The target is the lysozyme inhibitor LprI-like N-terminal domain-containing protein.

Target sequence: MKATILSGLMVLAMPALAFSKDKCADAMDQATMNECANVAFKKSDSQLNELYKKIETRLSDNTDTKKLLAQAQRAWIKFRDAECDFQRSASAGGSVMPMIISMCMDGMTQSRIKDLQNYLNCKEGDMSCPVPSAN

Starting minibinder sequence: MTKYEKLLMMLPPGAVKRILDEIRDIVAKKLGEREGKKTADAIEMYLRFLVKGGLVDTPEELLEFAEKFKEHIKKKYG

Here is the predicted structure of the unmutated complex.
């Protein structure tokens, strides 16, 4: 009497190449992970600057509100830098620290992007929104 | 709940944690417990980052990337 276990499932080896062409998806060392996190922050920072300029344009006829926008943005940048200095303090001197800083900066910038996007999409007549609608 | 946590819930409990613990242990044997923990923690932070950025979208991909890190660590420290 013979128990036969047949495992006939042929799993074709999917070449990792199809899923790993992106340099950051293939990152295996700390230096590359640091670089990829920095690239993500640079991208979100660029997107934030574009949104900020759009809001400035919509405020072209209201100098006082533009000043308030600029003041809010400068305060936010100071807060972002201080918060990310706080968050990275546990990794001081480690090779992971640049990654932690970049991820923190990117995360806070993504949150601010959502805030500016909301300002650009205010309903007409919303008394709590300082940015006029495009139409 | 973050997207990373949602993907973890779609996997057998502890599947990714066991891989990260193996990474920690491999590095700890060579460089000590503190370096093992730091390495496993950095890799988990990066896995969360890949998920948040959309480079990892499925539980199968998350496992695949975690296993890739383990194989890399084995080659580097084994």
């Amino acid at each position: 009497m013979k128990a036969t276990i047949l495992s006939g499932l042929m799993v074709l080896a999917m070449p990792a190449l199809a899923f790993s062409k992106d340099k950051c998806a293939d990152a295996m060392d700390q230096a590359t992970m640091n670089e990829c996190a920095n690239v993500a922050f640079k991208k979100s920072d660029s997107q934030l600057n574009e949104l900020y300029k759009k809001i400035e344009t919509r405020l072209s006829d209201n100098t006082d509100t533009k000043k308030l926008l600029a003041q809010a943005q400068r305060a936010w940048i100071k807060f972002r830098d201080a918060e990310c200095d706080f968050q990275r303090s546990a990794s001081a001197g480690g090779s992971v620290m640049p990654m932690i800083i970049s991820m923190c900066m990117d995360g806070m910038t993504q949150s601010r992007i959502k805030d500016l996007q909301n300002y650009l999409n205010c309903k007409e007549g919303d008394m709590s929104c300082p940015v006029p609608s495009a139409n | 709940m973050t997207k990373y946590e949602k993907l973890l819930m779609m996997l057998p409990p502890g599947a990714v944690k066991r891989i990260l613990d193996e990474i920690r242990d491999i590095v700890a044997k060579k460089l000590g417990e503190r370096e093992g923990k730091k390495t496993a923690d950095a890799i988990e932070m990066y896995l969360r980052f890949l998920v948040k950025g959309g480079l990892v979208d499925t539980p199968e991909e998350l496992l695949e990337f975690a296993e890739k890190f383990k194989e890399h660590i084995k080659k580097k420290y084994g």

Every structure and outcome here is a computed prediction, and none reflects a measured affinity.

## Mutant 1: F49M/F65W

Binder Phe49, on helix 3, rests against target Cys36, Ala37, Ala40 and Met103, while binder Phe65, on helix 4, touches target Ala25. Is F49M/F65W predicted to bind better or worse than the starting design?

Worse, so the start remains the incumbent, the best design so far. The mutant cannot be placed reliably on the target, and neither replacement can be blamed alone.

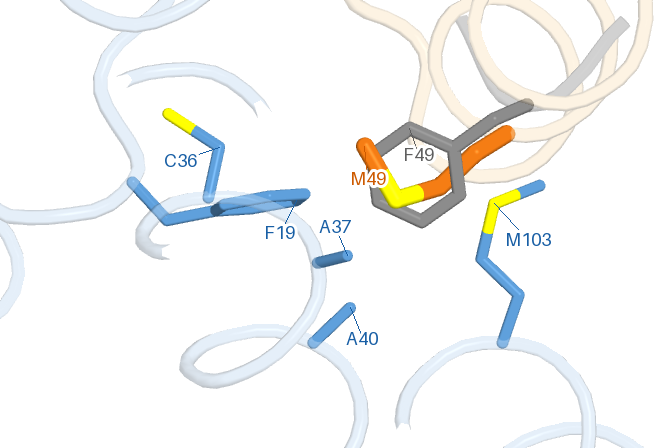
F49M, with the old side chain gray, the new one orange, and target residues including Cys36, Ala37, Ala40 and Met103 blue. Dashes in these pictures mark polar contacts in a single prediction; a bond that most other predictions lack is treated as absent in the text.

## Mutant 2: F49Y/H72L

Binder Phe49 covers a nonpolar patch, and binder His72, on helix 4, touches target Met28 and hydrogen-bonds to its backbone. Would F49Y/H72L strengthen the modelled grip?

No, it greatly weakens it, and the binding position becomes uncertain. Tyrosine may push a hydroxyl into greasy surroundings, while leucine's side chain cannot hydrogen-bond.

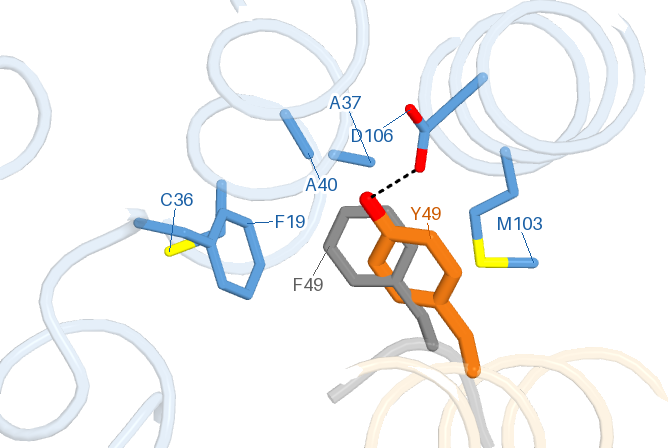
F49Y beside target Cys36, Ala37, Ala40 and Met103.

## Mutant 3: F65W/H72F

Binder Phe65 and His72 meet target Ala25 and Met28, respectively. Does F65W/H72F gain or lose predicted affinity?

It loses a great deal. No dependable complex emerges, so crowding by tryptophan and loss of histidine's hydrogen bond are only possible explanations.

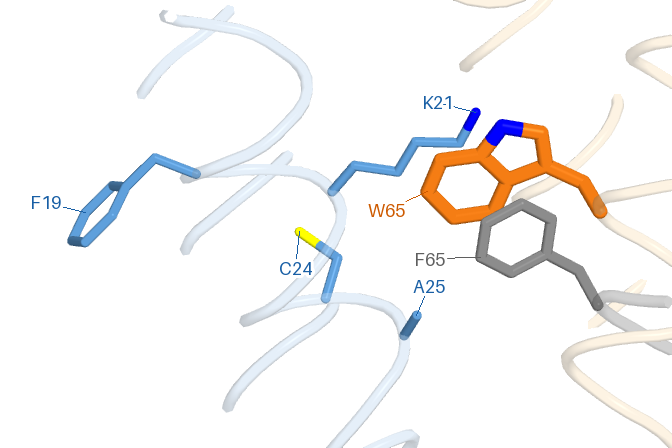
F65W beside target Phe19, Lys21, Cys24 and Ala25.

## Mutant 4: Y46R/L50F

On helix 3, binder Tyr46 hydrogen-bonds to the backbone of target Cys24 and lies against target Ala27, Met33 and Met99. Binder Leu50 grazes that same cysteine. What binding outcome is expected for Y46R/L50F?

Binding is likely much impaired relative to the incumbent, with no trustworthy placement. Arginine's charge may suit these nonpolar neighbours poorly, and phenylalanine may crowd the site.

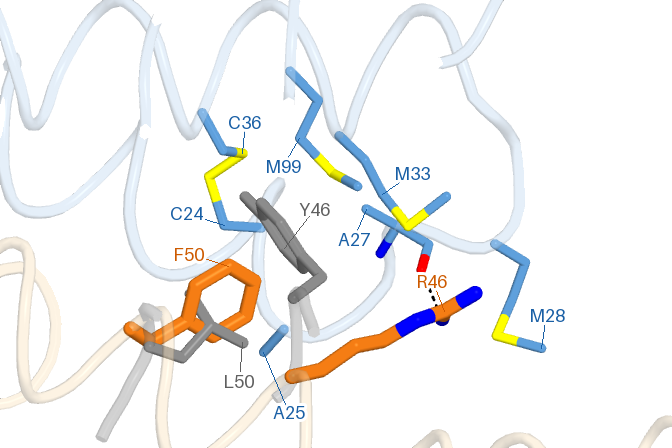
Y46R/L50F near target Cys24, Ala27, Met33 and Met99.

## Mutant 5: E64Y/H72V

Binder Glu64, on helix 4, has no lasting target contact, whereas His72 holds target Met28. Does E64Y/H72V hurt predicted binding?

Yes, badly, and the new contacts are unresolved. Valine lacks histidine's reach and polarity, making it the likelier cause, though the pair is not separated.

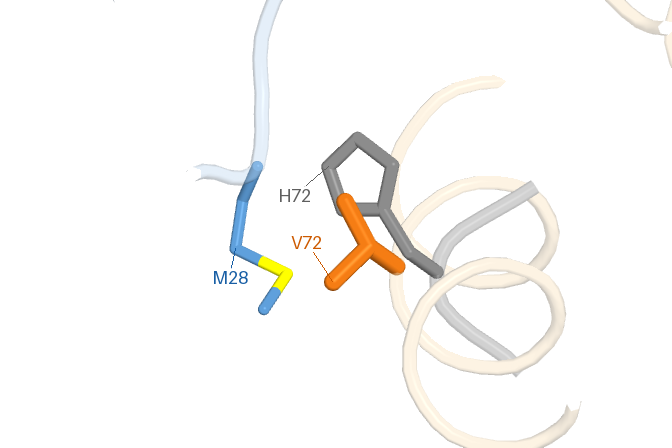
H72V beside target Met28.

## Mutant 6: F49Y/H72N

Binder Phe49 sits on the patch around target Ala37, and binder His72 on target Met28. Is F49Y/H72N a worse predicted binder than the incumbent?

Yes, it is worse, again without a reliable placement. The loss is milder than with F49Y/H72L, suggesting that this background prefers a polar residue at binder position 72.

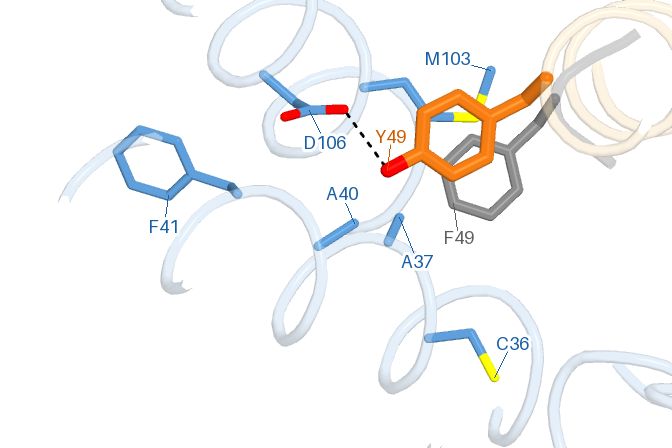
F49Y near target Ala37, Ala40, Phe41 and Met103.

## Mutant 7: Y46I

Binder Tyr46 combines nonpolar packing with its hydrogen bond to target Cys24. Does Y46I leave predicted binding better or worse?

Far worse, and the binder finds no convincing position. Isoleucine is hydrophobic too, so tyrosine's long ring, its hydroxyl or both probably matter.

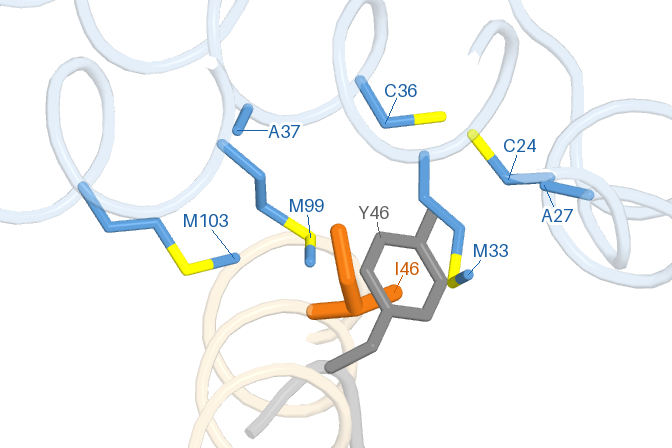
Y46I among target Cys24, Ala27, Met33 and Met99.

## Mutant 8: M45K

Binder Met45, on helix 3, nestles against target Met99 and Ile100. Would M45K strengthen the computed grip?

No, it weakens it. The resulting arrangement is uncertain, but burying a charge against two hydrophobic side chains is plausibly costly.

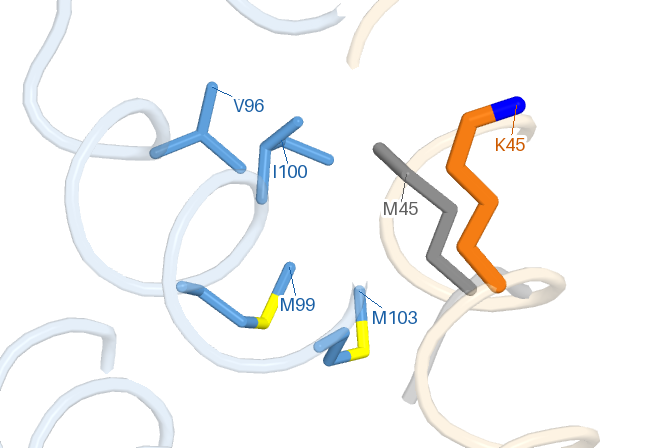
M45K facing target Val96, Met99, Ile100 and Met103.

## Mutant 9: K76E

Binder Lys76, on helix 4, makes no consistent contact with the target. Does K76E gain or lose modelled affinity?

It loses affinity. Glutamate makes no consistent contact either, so direct interactions do not explain the result.

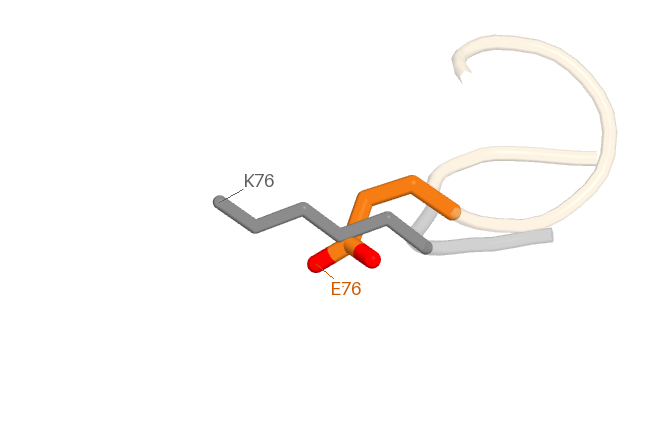
K76E, with no target residue close enough to draw.

## Mutant 10: F69H

Binder Phe69, on helix 4, leans on target Met28 and Met33. How is F69H expected to bind relative to the incumbent?

Binding is likely much improved, and this mutant becomes the incumbent. His69 still touches target Met28, leaves Met33 and hydrogen-bonds to the backbone of Ala27, while binder Phe65 loses target Ala25. A smaller, polar ring may suit this target loop better.

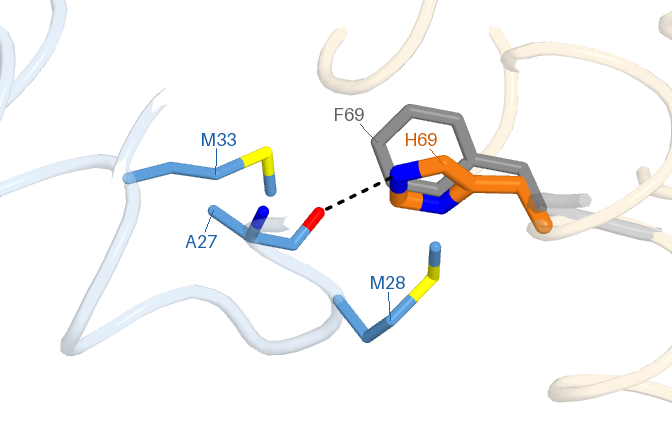
F69H beside target Ala27, Met28 and Met33.

## Mutant 11: D57E

Binder Asp57 lies in a loop, without a regular target partner. Does D57E hurt predicted binding?

No, binding is essentially unchanged, and the incumbent stays. Glu57 has no regular partner either. Binder Leu50 and Phe65 gain target Ala25, while other contacts lapse, including the hydrogen bond from binder His69, which may therefore be dispensable.

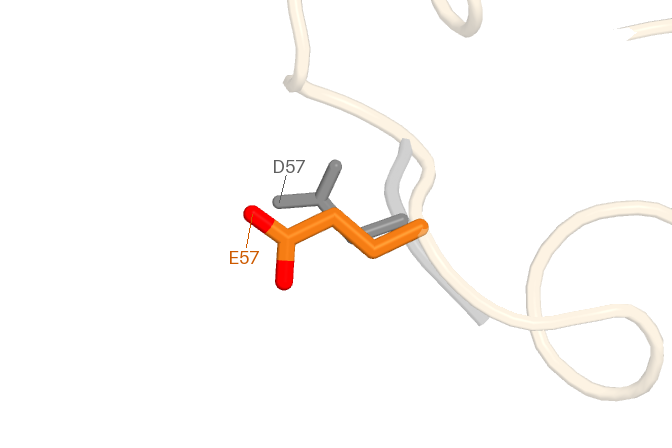
D57E, with no target residue within drawing range.

## Mutant 12: Y46S

Binder Tyr46 now touches target Ala27, Met33, Cys36, Met99 and Met103, and still bonds to the Cys24 backbone. Is Y46S predicted to bind worse than the incumbent?

Yes, far worse, with no credible bound arrangement. Serine keeps a hydroxyl but is probably too short to reach that backbone or fill the ring's space.

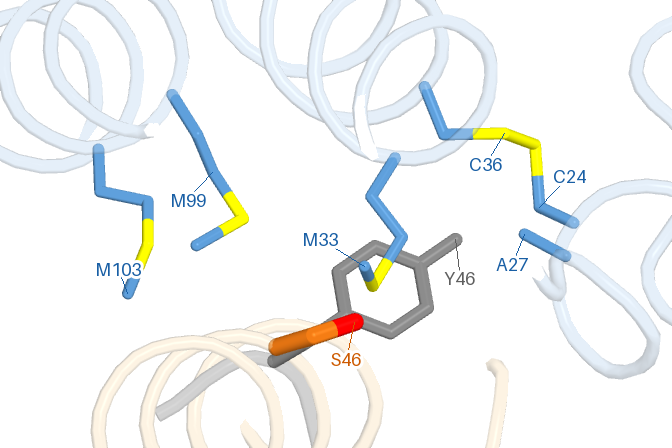
Y46S among target Cys24, Met33, Met99 and Met103.

## Mutant 13: G53Q/K68R

Binder Gly53, on helix 3, lacks a stable target contact. Binder Lys68, on helix 4, forms a salt bridge with target Asp26 and touches Met28. Does G53Q/K68R make computed binding better or worse?

Better, and both replacements are carried forward. Arg68 keeps lysine's contacts, and Gln53 brushes target Ala40 and Asp106. Among other shifts, binder Phe49 gains target Cys36, binder Phe65 regains target Ala25, and binder His69 loses its hydrogen bond. Improved packing may be responsible, but neither replacement earns sole credit.

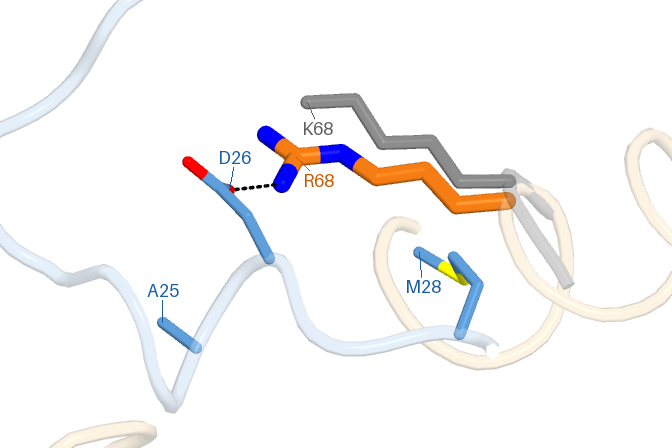
K68R beside target Ala25, Asp26 and Met28.

## Mutant 14: A42I/D57E

Binder Ala42, on helix 3, only skims target Gln30, Val96 and Met99, and binder Asp57 has no firm contact. Would A42I/D57E strengthen the predicted grip?

Yes, and both replacements join the incumbent. Ile42 presses against target Val96, and binder Met45 gains target Met103, although binder Tyr46 and Arg68 shed some packing. Glu57 remains unengaged and is neutral in mutant 11, so isoleucine's added hydrophobic reach is the likelier cause.

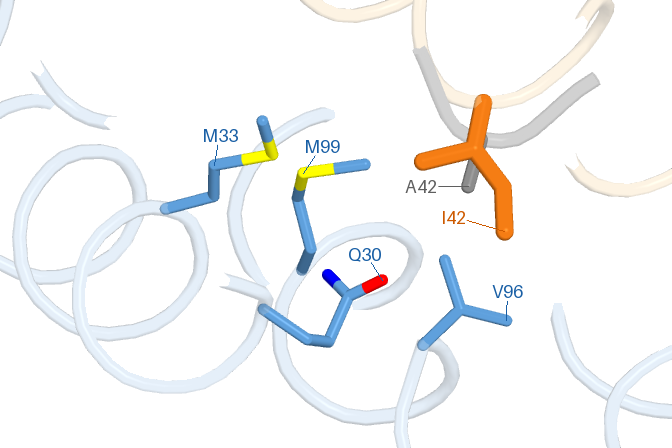
A42I near target Gln30, Met33, Val96 and Met99.

## Mutant 15: F49T/L55Y

Binder Phe49 covers target Cys36, Ala37, Ala40 and Met103, while Leu55, in a binder loop, touches target Asp22. Does F49T/L55Y gain or lose predicted affinity?

It loses heavily. The binder shifts, and Thr49 hardly reaches the patch. Tyr55 hydrogen-bonds to target Asp22, and binder Lys52 forms a salt bridge with target Asp106, but these additions apparently cannot offset the lost packing.

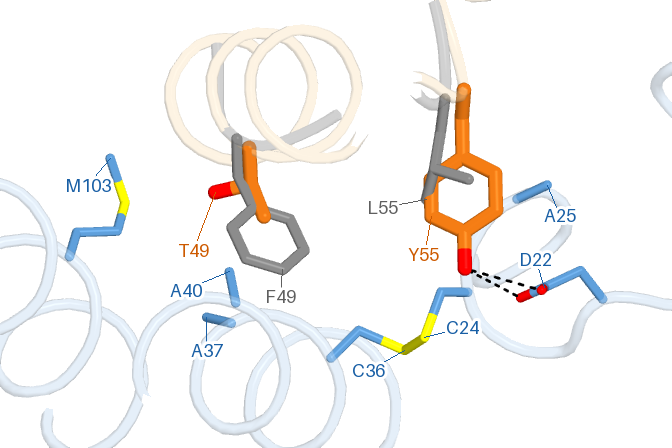
F49T/L55Y near target Asp22, Cys36, Ala40 and Met103, with the old binder laid onto the new pose.

## Mutant 16: L50F/H72F

Binder Leu50 now rests on target Ala25, and binder His72 touches target Met28 without a hydrogen bond. What binding outcome is expected for L50F/H72F?

Binding is likely much impaired. Both contacts survive and Phe50 adds target Cys24, but binder Met45 loses target Ile100 and binder Leu55 swaps target Asp22 for Lys21. Extra bulk may disturb the fit.

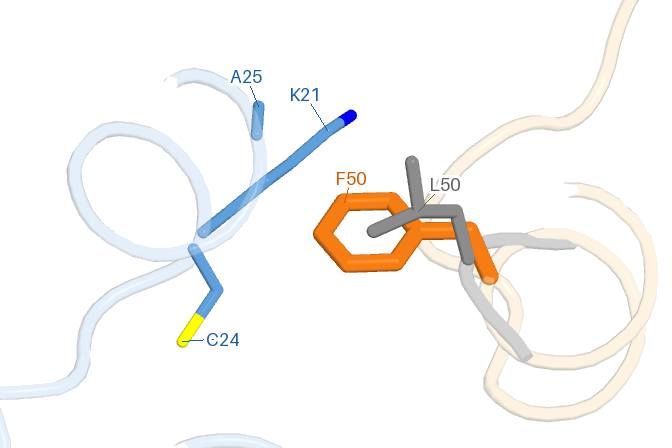
L50F beside target Lys21, Cys24 and Ala25.

## Mutant 17: R68K

Binder Arg68 pairs with the negative charge of target Asp26. Does R68K hurt modelled binding?

No, it is essentially unchanged, and the incumbent keeps arginine. Lysine preserves the salt bridge, so either positive residue seems adequate. This hints that G53Q matters more in mutant 13.

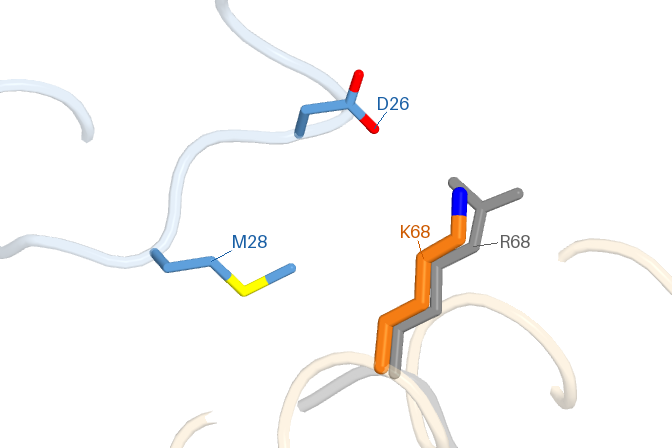
R68K beside target Asp26 and Met28.

## Mutant 18: H69W/H72F

Binder His69 and His72 both lie against target Met28. Is H69W/H72F a worse predicted binder than the incumbent?

No, it is about equivalent, and is not adopted. Both new rings touch target Met28, Trp69 adds target Met33, and binder Tyr46 regains target Met99. Tolerance of H72F here casts suspicion on L50F in mutant 16, unless tryptophan is compensating.

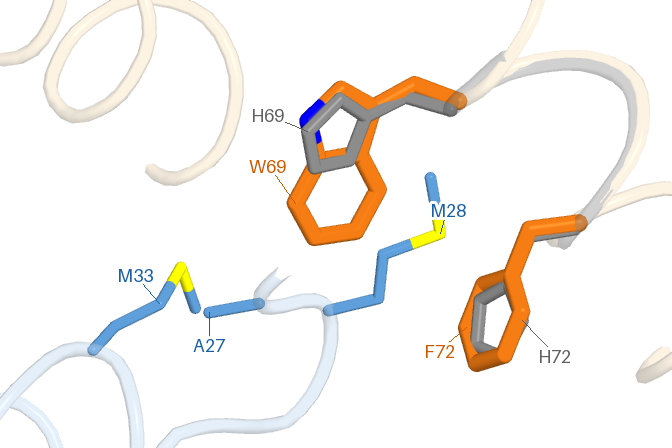
H69W/H72F near target Ala27, Met28 and Met33, with the old binder laid onto the new pose.

## The resulting design

Mutant 14 is the overall best. It carries A42I/G53Q/D57E/K68R/F69H and is predicted to bind far better than the start, with a confidently modelled interface.

Final sequence: MTKYEKLLMMLPPGAVKRILDEIRDIVAKKLGEREGKKTADIIEMYLRFLVKQGLVETPEELLEFAERHKEHIKKKYG

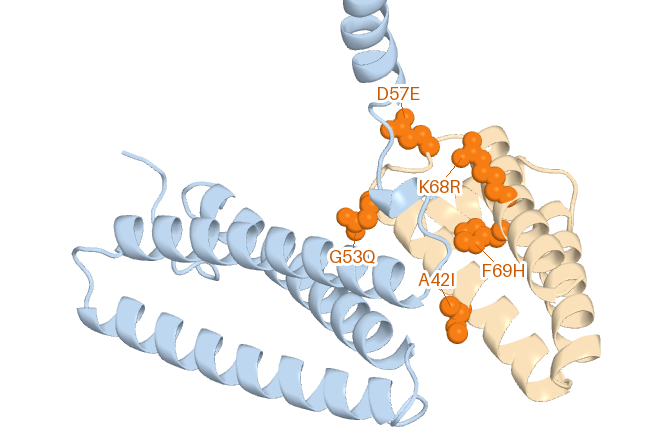
The final complex, with the target pale blue, the binder pale orange and side chains that differ from the start as orange spheres.

## What this target wants

The predictions favor a largely hydrophobic face on binder helix 3. Tyr46 has the strongest support, packing against target Ala27 and Met33 while hydrogen-bonding to the Cys24 backbone. Binder Phe49 supplies a nonpolar ring for target Cys36, Ala37, Ala40 and Met103. Binder Ile42 and Met45 together cover target Val96, Met99, Ile100 and Met103, and binder Leu50 meets target Ala25.

On binder helix 4, they favor keeping Phe65 against target Ala25, a positive charge at 68 for target Asp26, and rings at 69 and 72 for target Met28. Histidine far outperforms phenylalanine at 69, though its hydrogen bond does not persist.

The computed results argue against shortening binder Tyr46, putting lysine at 45 or reversing the charge at 76. Replacing binder Phe49 or enlarging Leu50 or Phe65 also looks unfavorable, although that evidence comes only from paired replacements.